Substitutions in a minibinder against a PIN domain protein

The target is a PIN domain-containing protein from Alphaproteobacteria: MWAHGPVEKLSPAARNALLSDDNEVLVSPVCAFEITTKYRIGKLPESEVLAKDFFRYVARAGFLEAPLTIRHAELAGRFAHDHKDPFDRLLIAQALVDDLVIVSNEKLFDDFGVNRLW

The starting design is a minibinder of 91 residues: GEALAEALGWIRFRRAGGRPARLRVPASTPDERVLPILRARADAFVAAGVEDPVLDIVFRDEEGDDDELRRRAERTRRRFAELVRERLAAQ

Structure prediction before any mutation:
């Protein structure tokens, strides 16, 4: 889906960065949980193919797993910011601790000082 | 947007030493809103075990004042170093 999904939703910069041989693309287990959860409850019906076997799609895309650790989780819980979405907080914590650039059109991540590409 | 469109993944650059973490903040952001961002970054550096934490921060807007924004960035980097030192001393 990501490598073969709706390409029109990616900016040219994001697409180029995801395809470059100079970069390693990583995916969080949080994304797997968020996608399958939102599909199950009807909030992301277009993700059916991804939700059925997210692991397989990540493997076929050649992406690496970004492991989620206790350090990530406790940092995510400590952010003073009022944003309550636990998925976002965990992703932000991973990006900050592991010095990752997040590929996302969500400007809210800028409020946490995450480097963002879109 | 939807989660599929919002968080597609992360990128870690492969080159030796990696790319320094650059914190980009809109120039219109008041210092009281920058401080929580610095605290989160300092906590993350300590959690990651970084031995020589350096924050590459820039303040930007569409028409930017390069001299003023550069001086603000220097002050902000000094504040960040203090926050890291405080956290290390508290361990």
């Amino acid at each position: 889906m990501w490598a073969h999904g709706p390409v029109e939703k990616l900016s040219p910069a994001a697409r180029n960065a995801l395809l470059s041989d100079d970069n390693e693309v990583l995916v969080s287990p949080v994304c797997a949980f968020e996608i399958t959860t939102k599909y199950r409850i009807g909030k992301l019906p277009e993700s059916e193919v991804l939700a059925k076997d997210f692991f397989r799609y990540v493997a076929r895309a050649g992406f690496l797993e970004a492991p989620l650790t206790i350090r990530h989780a406790e940092l995510a819980g400590r952010f003073a910011h009022d944003h309550k979405d636990p998925f976002d907080r965990l992703l932000i914590a991973q990006a900050l601790v592991d010095d990752l650039v997040i590929v996302s059109n969500e400007k809210l991540f800028d409020d946490f000082g995450v480097n963002r590409l879109w | 947007g939807e989660a599929l469109a919002e968080a597609l993944g992360w990128i870690r650059f492969r080159r030796a030493g990696g790319r320094p973490a650059r914190l980009r903040v809109p120039a219109s952001t008041p210092d009281e809103r920058v401080l929580p961002i610095l605290r989160a970054r300092a906590d993350a550096f300590v959690a990651a075990g970084v031995e020589d934490p350096v924050l590459d921060i820039v303040f930007r807007d569409e028409e930017g004042d390069d001299d003023e924004l550069r001086r603000r960035a220097e002050r902000t980097r000094r504040r960040f170093a203090e926050l890291v030192r405080e956290r290390l001393a508290a361990q």

The site has two neighbouring parts. The binder's first strand makes backbone hydrogen bonds with two target strands, at E24 and L26 on one side and V101 and V103 on the other. The binder's first helix lies over a largely hydrophobic patch that includes target F79, L96, V97 and F112.

All structures and binding outcomes here are computed predictions, and none comes from a laboratory measurement. Each mutant is made from, and compared with, the best design so far, called the baseline. Substituted residues always belong to the binder, and the residues they touch belong to the target.

Mutant 1. W10I and I11W exchange two neighbours in the first strand. W10 pairs its backbone with target L26 and lies against a broad surface including L91, Q94, L100 and I102, while I11 pairs with V101 and touches A17, L18, N23 and V103. The mutant is about level with the baseline by the score and is not kept. In a shifted pose, W11 takes over the L26 bond and much of the old tryptophan site, and I10 meets target L18, V25, V27 and F63. The strand appears to slide by one residue, which may compensate for the exchange.

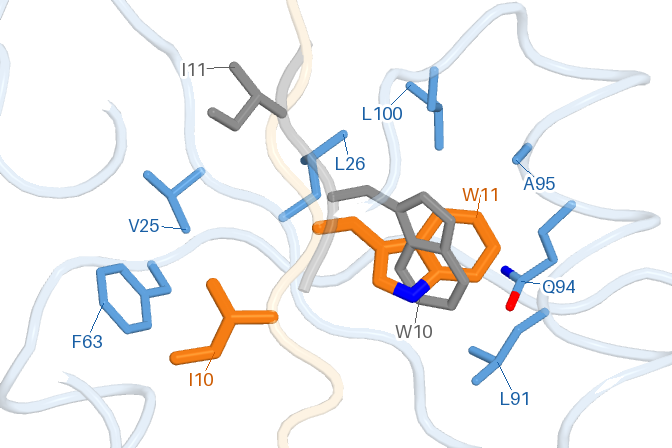
W10I and I11W near target V25, L26, F63 and L91, with the old binder laid onto the new pose (old side chains gray, new ones orange, target residues blue). Throughout, dashed lines are the polar contacts of just the one model drawn; only those that persist from model to model count as bonds in the text.

Mutant 2. W10F and I11V shrink the same two side chains, which face target L100 and I102, and A17 and L18, respectively. By the score there is little difference, so the starting design remains the baseline. The pose shifts, but both backbone pairings survive. F10 covers much of the tryptophan's surface, while V11 keeps target N23 and loses A17, L18 and V103. Smaller hydrophobic residues seem tolerable here when the strand stays paired.

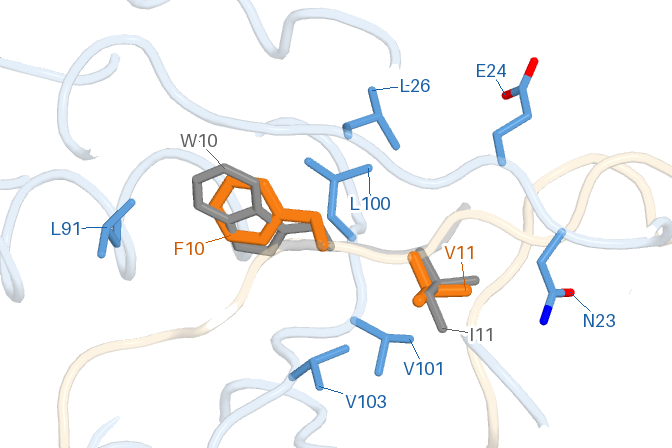
W10F and I11V beside target N23, L26, L91, L100 and V101.

Mutant 3. W10M replaces the tryptophan with a flexible chain, and I37Q puts an amide where the helix's isoleucine touches target D111, F112 and G113. This mutant is superior by the score, and both substitutions enter the baseline. M10 retains the L26 backbone bond and fits against target Q94, A95, L100 and I102. Q37 stays on F112 and G113, and binder A40 now also reaches F112. Methionine may adapt to its site more easily than a rigid ring, and glutamine may suit the polar rim of the patch, but their contributions cannot be separated.

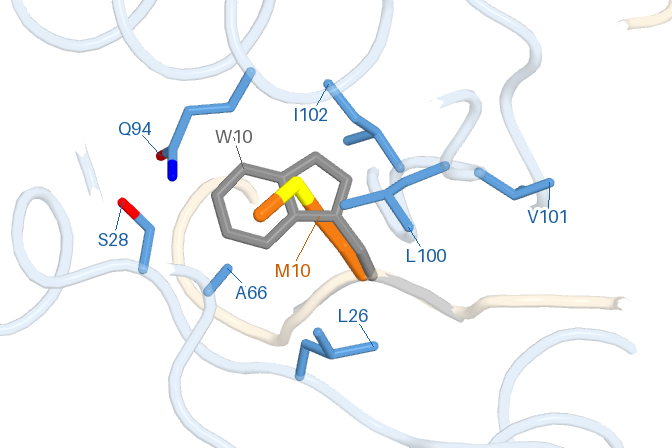
W10M among target L26, S28, Q94, L100 and I102.

Mutant 4. I11L moves the branch point of the side chain lying against target A17, L18, N23 and V103. A47E adds a charge where alanine touches target L75. The result is far inferior by the score and is discarded. The binder can no longer be placed reliably, so there are no new contacts to interpret. Leucine favors strands less than isoleucine does, and glutamate is a poor partner for a hydrophobic neighbour; either could be responsible.

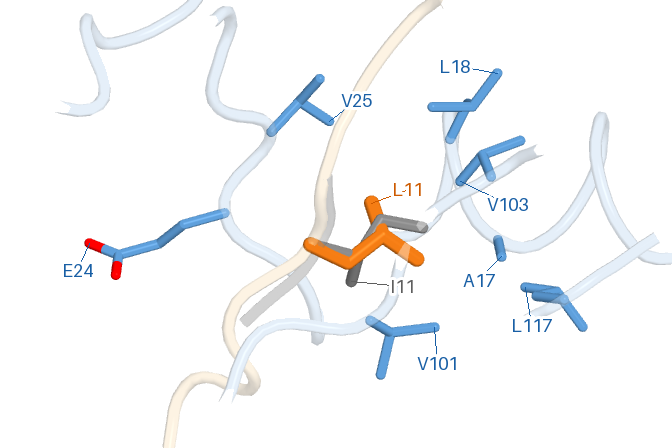
I11L with target A17, L18, V101 and V103.

Mutant 5. E6R reverses the charge of a loop residue close to the target's acidic E34, D85, D88 and E106. A48S adds a hydroxyl to a residue that only grazes V97. By the score the pair is inferior, and the baseline stands. The predicted pose is too uncertain to explain why. Relieving charge repulsion would ordinarily be expected to help, but no net benefit appears alongside the serine.

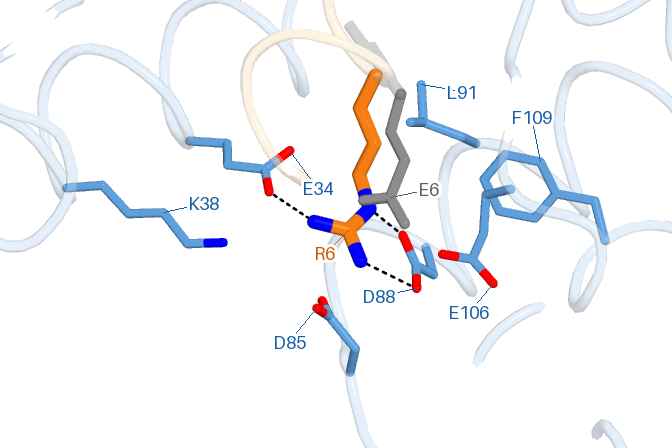
E6R with target E34, K38, D85, D88 and E106.

Mutant 6. A40L enlarges a helix residue that rests on target F79 and F112. It proves superior by the score and is carried forward. L40 keeps both aromatic partners and extends to target L75 and L96, with a shift in pose. Because this substitution comes alone, the gain belongs to it. The likely reason is that leucine fills hydrophobic space that a methyl group leaves open.

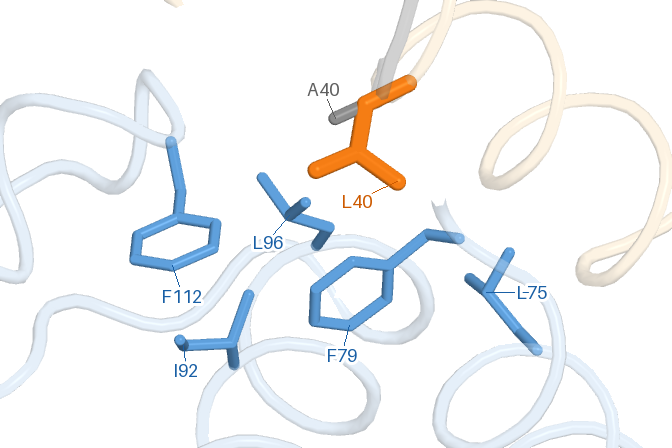
A40L among target L75, F79, I92, L96 and F112.

Mutant 7. R12Y and A47W introduce two aromatic rings. R12 holds target E24 by both a backbone bond and a salt bridge and touches L26 and L100, while A47 now rests against R71. The mutant is inferior by the score and is set aside. In the altered pose, Y12 pairs with target V103 and lies among L18, V25, V27 and F63, and W47 spreads over R71, E74, L75 and R78. Binder I11 and L40 both lose some packing. The new contacts apparently do not repay the rearranged strand and the lost salt bridge.

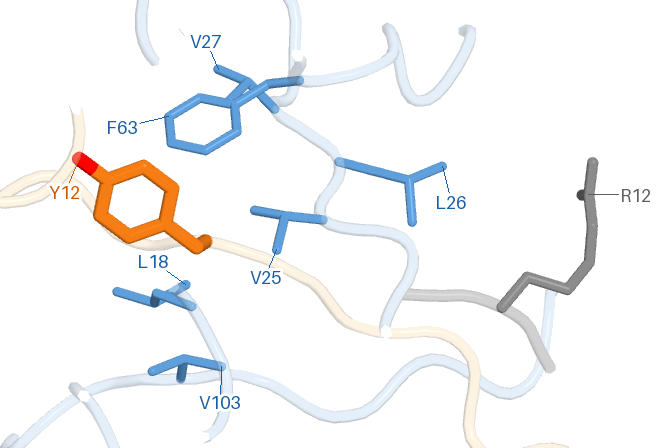
R12Y near target L18, V25, V27, F63 and V103, with the old binder laid onto the new pose.

Mutant 8. I11L, at the position facing target A17, L18 and V103, is now combined with A44L, where alanine meets L96 and V97. The score rates this combination far inferior, and it is dropped. No dependable pose emerges. Two large losses sharing I11L cast suspicion on that substitution, although neither isolates it, and a leucine at 44 could also crowd the helix away from the target.

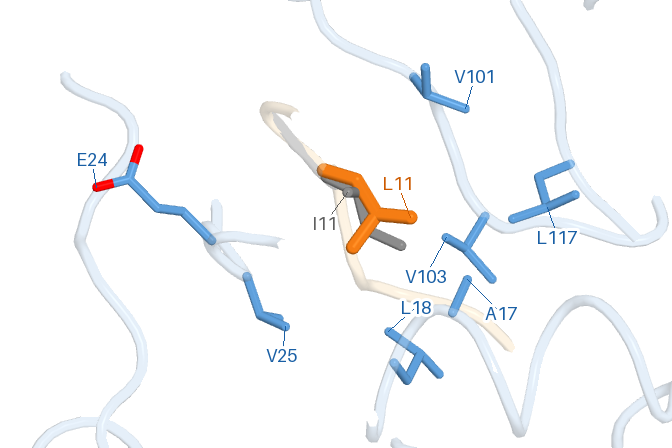
I11L beside target A17, L18, V25 and V103.

Mutant 9. M10H and Q37Y place rings at two interface positions. M10 contacts target S28, Q94, A95, L100 and I102, and Q37 contacts D111, F112 and G113. The mutant is far inferior by the score, leaving the baseline unchanged. Its placement is unreliable, so any reason is tentative: histidine may be too polar for a largely hydrophobic site, or tyrosine too bulky beside the target loop.

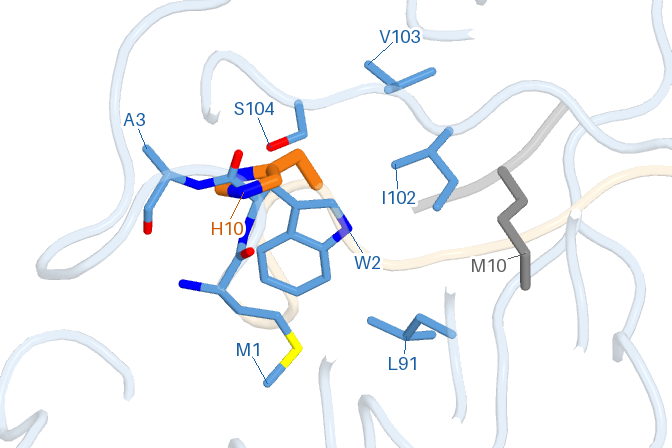
M10H with target W2, L91, I102 and V103, the mutant laid onto the earlier design's pose.

Mutant 10. L4M alters a loop residue touching target L50 and Y57, and L23R alters a second-strand residue touching G113. Together they are far inferior by the score, and neither is retained. The prediction does not settle on a trustworthy complex. Replacing leucine with a charged arginine is the more drastic change and thus the likelier cause, though the pair cannot establish this.

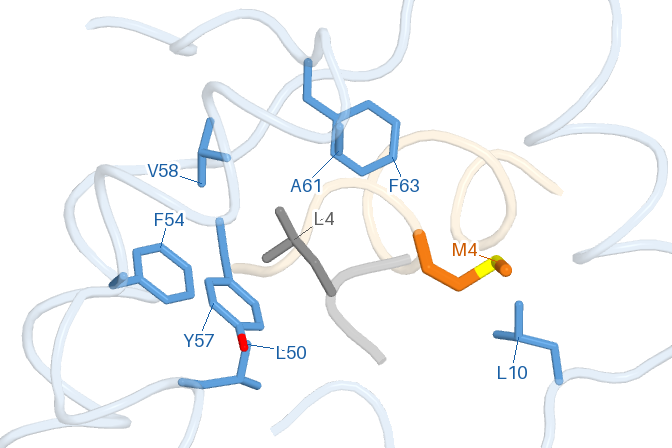
L4M with target L50, F54, Y57 and F63, the mutant laid onto the earlier design's pose.

Mutant 11. G9F adds a large ring where glycine pairs its backbone with target V103. R41L replaces an arginine that leans on target L96 and hydrogen-bonds to the backbone of G113. By the score this mutant is far inferior, and it is rejected. No reliable pose is available. Leucine cannot supply a side-chain hydrogen bond, and phenylalanine may not fit where the strands run together.

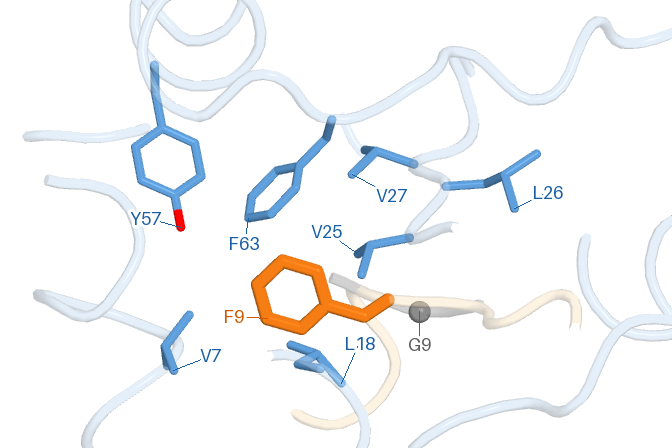
G9F with target L18, V25, V27 and F63.

Mutant 12. L40T and R41P change adjacent helix residues, the first seated among target L75, F79, L96 and F112, the second contacting L96 and G113. The baseline stays, as the mutant is far inferior by the score. Its contacts cannot be read with confidence, but chemistry suggests two costs. Threonine offers less hydrophobic surface than leucine, and proline inside a helix interrupts its backbone hydrogen bonding.

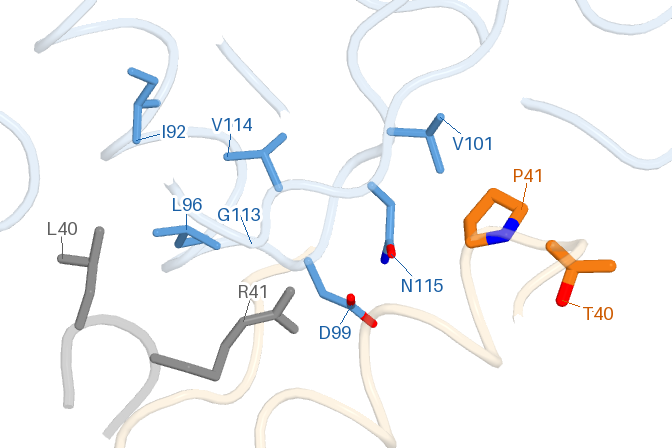
L40T and R41P near target I92, L96, D99 and G113, the mutant laid onto the earlier design's pose.

Mutant 13. R12L removes the charge that pairs with target E24, and L40E adds a charge at the position facing F79 and F112. The outcome is far inferior by the score, and both are discarded. The binder's position is again uncertain. Plausibly both parts of the site suffer, since the strand loses a salt bridge and the helix would have to bury a carboxylate.

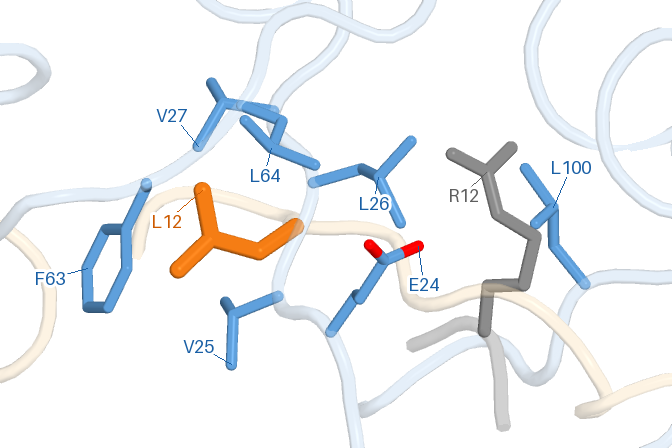
R12L with target E24, L26 and L100, the mutant laid onto the earlier design's pose.

Mutant 14. L4V and A7L fall in the loop before the first strand, where L4 meets target L50 and Y57 and A7 just brushes I35 and L50. The score finds the mutant roughly equivalent, and the baseline is retained. Neither new side chain has a consistent target partner. Losing the L4 contacts at no evident cost suggests that they add little to predicted binding.

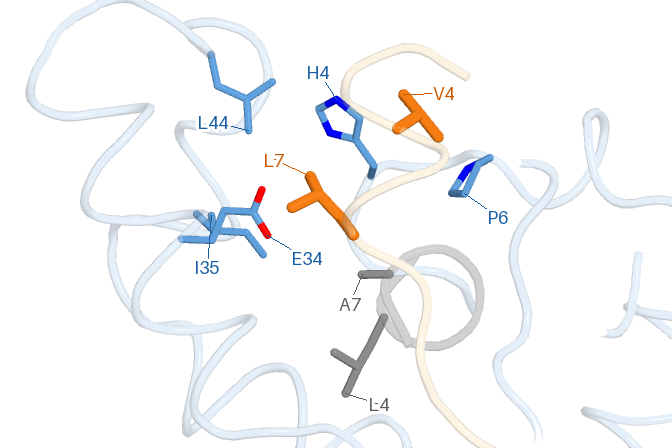
L4V and A7L near target H4, P6, I35 and L44, with the old binder laid onto the new pose.

Mutant 15. A7Y enlarges the loop alanine that skims target I35 and L50, and A21E changes one that touches D99. This pair is inferior by the score and is not adopted. The pose moves, bringing Y7 against target C31 and L91. The backbone of E21 bonds to target N115, while binder R22 loses its bond to that residue. Placing a glutamate near the acidic D99 may be unfavorable, but the contacts give no clear explanation.

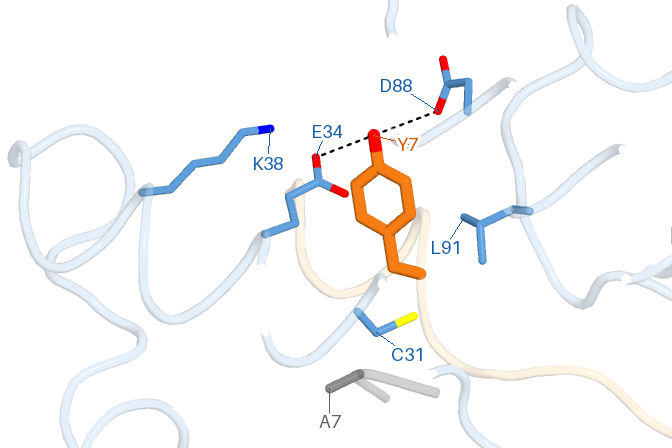
A7Y near target C31, E34, D88 and L91, with the old binder laid onto the new pose.

Mutant 16. Q37N shortens by one methylene the side chain lying along target D111, F112 and G113. Asparagine is inferior by the score, so glutamine stays. N37 hydrogen-bonds to target H81 and the backbone of D111 and still touches F112 and G113. However, binder L40 loses F112, and binder R22 loses its bond to N115. The shorter amide may satisfy its own partners at the expense of the surrounding fit.

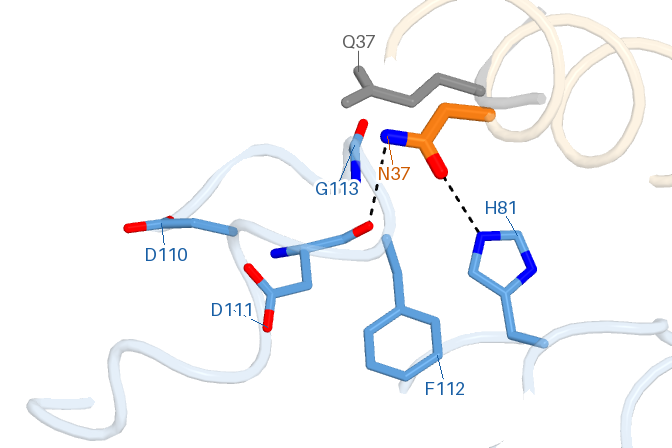
Q37N beside target H81, D110, D111, F112 and G113.

Mutant 17. M10K puts a charge at the position against target Q94, A95, L100 and I102, and R15A trims a loop residue in only light contact with D22. The mutant is far inferior by the score and is abandoned. It has no well-defined pose. Lysine resembles methionine in length and flexibility, so burying its charge is a plausible cost, although an effect of R15A is not excluded.

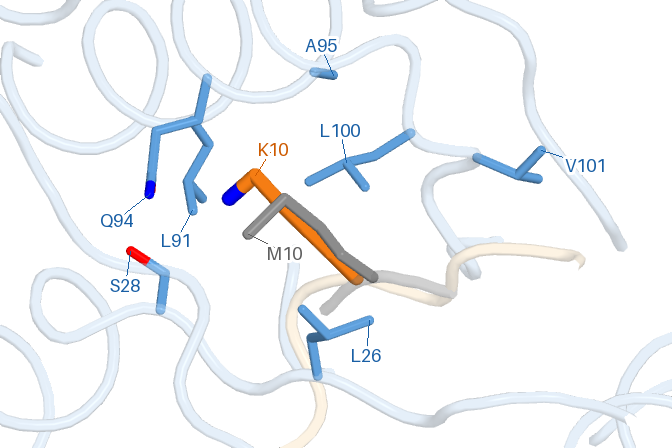
M10K with target L26, L91, Q94, A95 and L100.

Mutant 18. G9A adds a methyl group to the strand residue paired with target V103, and P36F replaces a helix proline that has no regular target partner. By the score this mutant is far superior, and it becomes the baseline. A9 keeps the V103 bond, and F36 lies against target H81 and F112. As the pose shifts, binder Q37 gains a hydrogen bond to the backbone of D110, and binder L8 meets W118. The ring probably extends the hydrophobic face of the helix, while replacing glycine and proline may steady the strand and helix. Neither substitution can be credited alone.

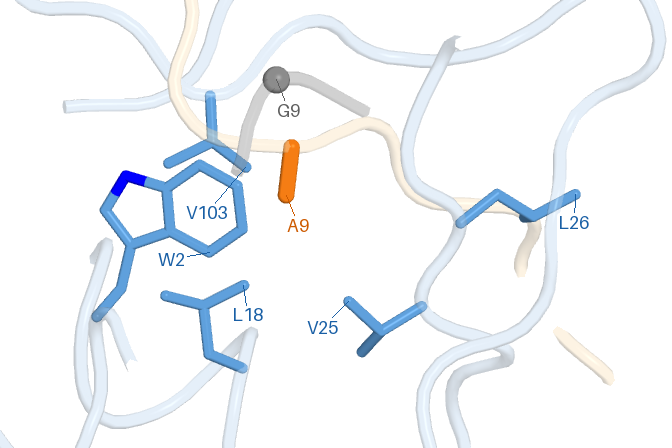
G9A with target W2, L18, V25, L26 and V103.

The best design overall is mutant 18, which carries G9A, W10M, P36F, I37Q and A40L. It is far superior to the starting design by the score, and its interface is predicted with confidence.

Its sequence is: GEALAEALAMIRFRRAGGRPARLRVPASTPDERVLFQLRLRADAFVAAGVEDPVLDIVFRDEEGDDDELRRRAERTRRRFAELVRERLAAQ

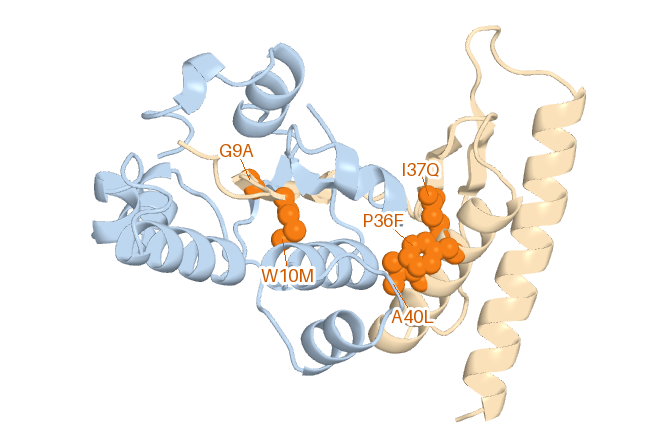
The whole final complex, with the target pale blue, the binder pale orange and the side chains that differ from the start as orange spheres.

Against this target, the predictions favor a binder that joins backbone pairing to hydrophobic packing. Binder residues 8 to 14 supply the pairing, with target D22, E24 and L26 on one side and V101 and V103 on the other. Position 10 suits an uncharged, hydrophobic side chain: the best design has methionine, and tryptophan and phenylalanine are also accommodated. Around it, the favored designs keep a small residue at 9, a beta-branched one at 11, and arginine at 12 opposite target E24.

On the helix, the clearest preferences come from single substitutions: leucine over alanine at 40, facing target L75, F79, L96 and F112, and glutamine over asparagine at 37. The best design also has an aromatic residue at 36 beside target H81 and F112, arginine at 41 reaching D99 and the G113 backbone, and alanines at 44, 47 and 48.

The predictions disfavor mutants with histidine or lysine at 10, leucine at 11, a large ring at 9, a polar residue at 40, or no arginine at 12 or 41, though each of these warnings rests on paired substitutions. Added contacts alone do not ensure better predicted binding, and those that help appear to leave the strand pairing and helix packing intact.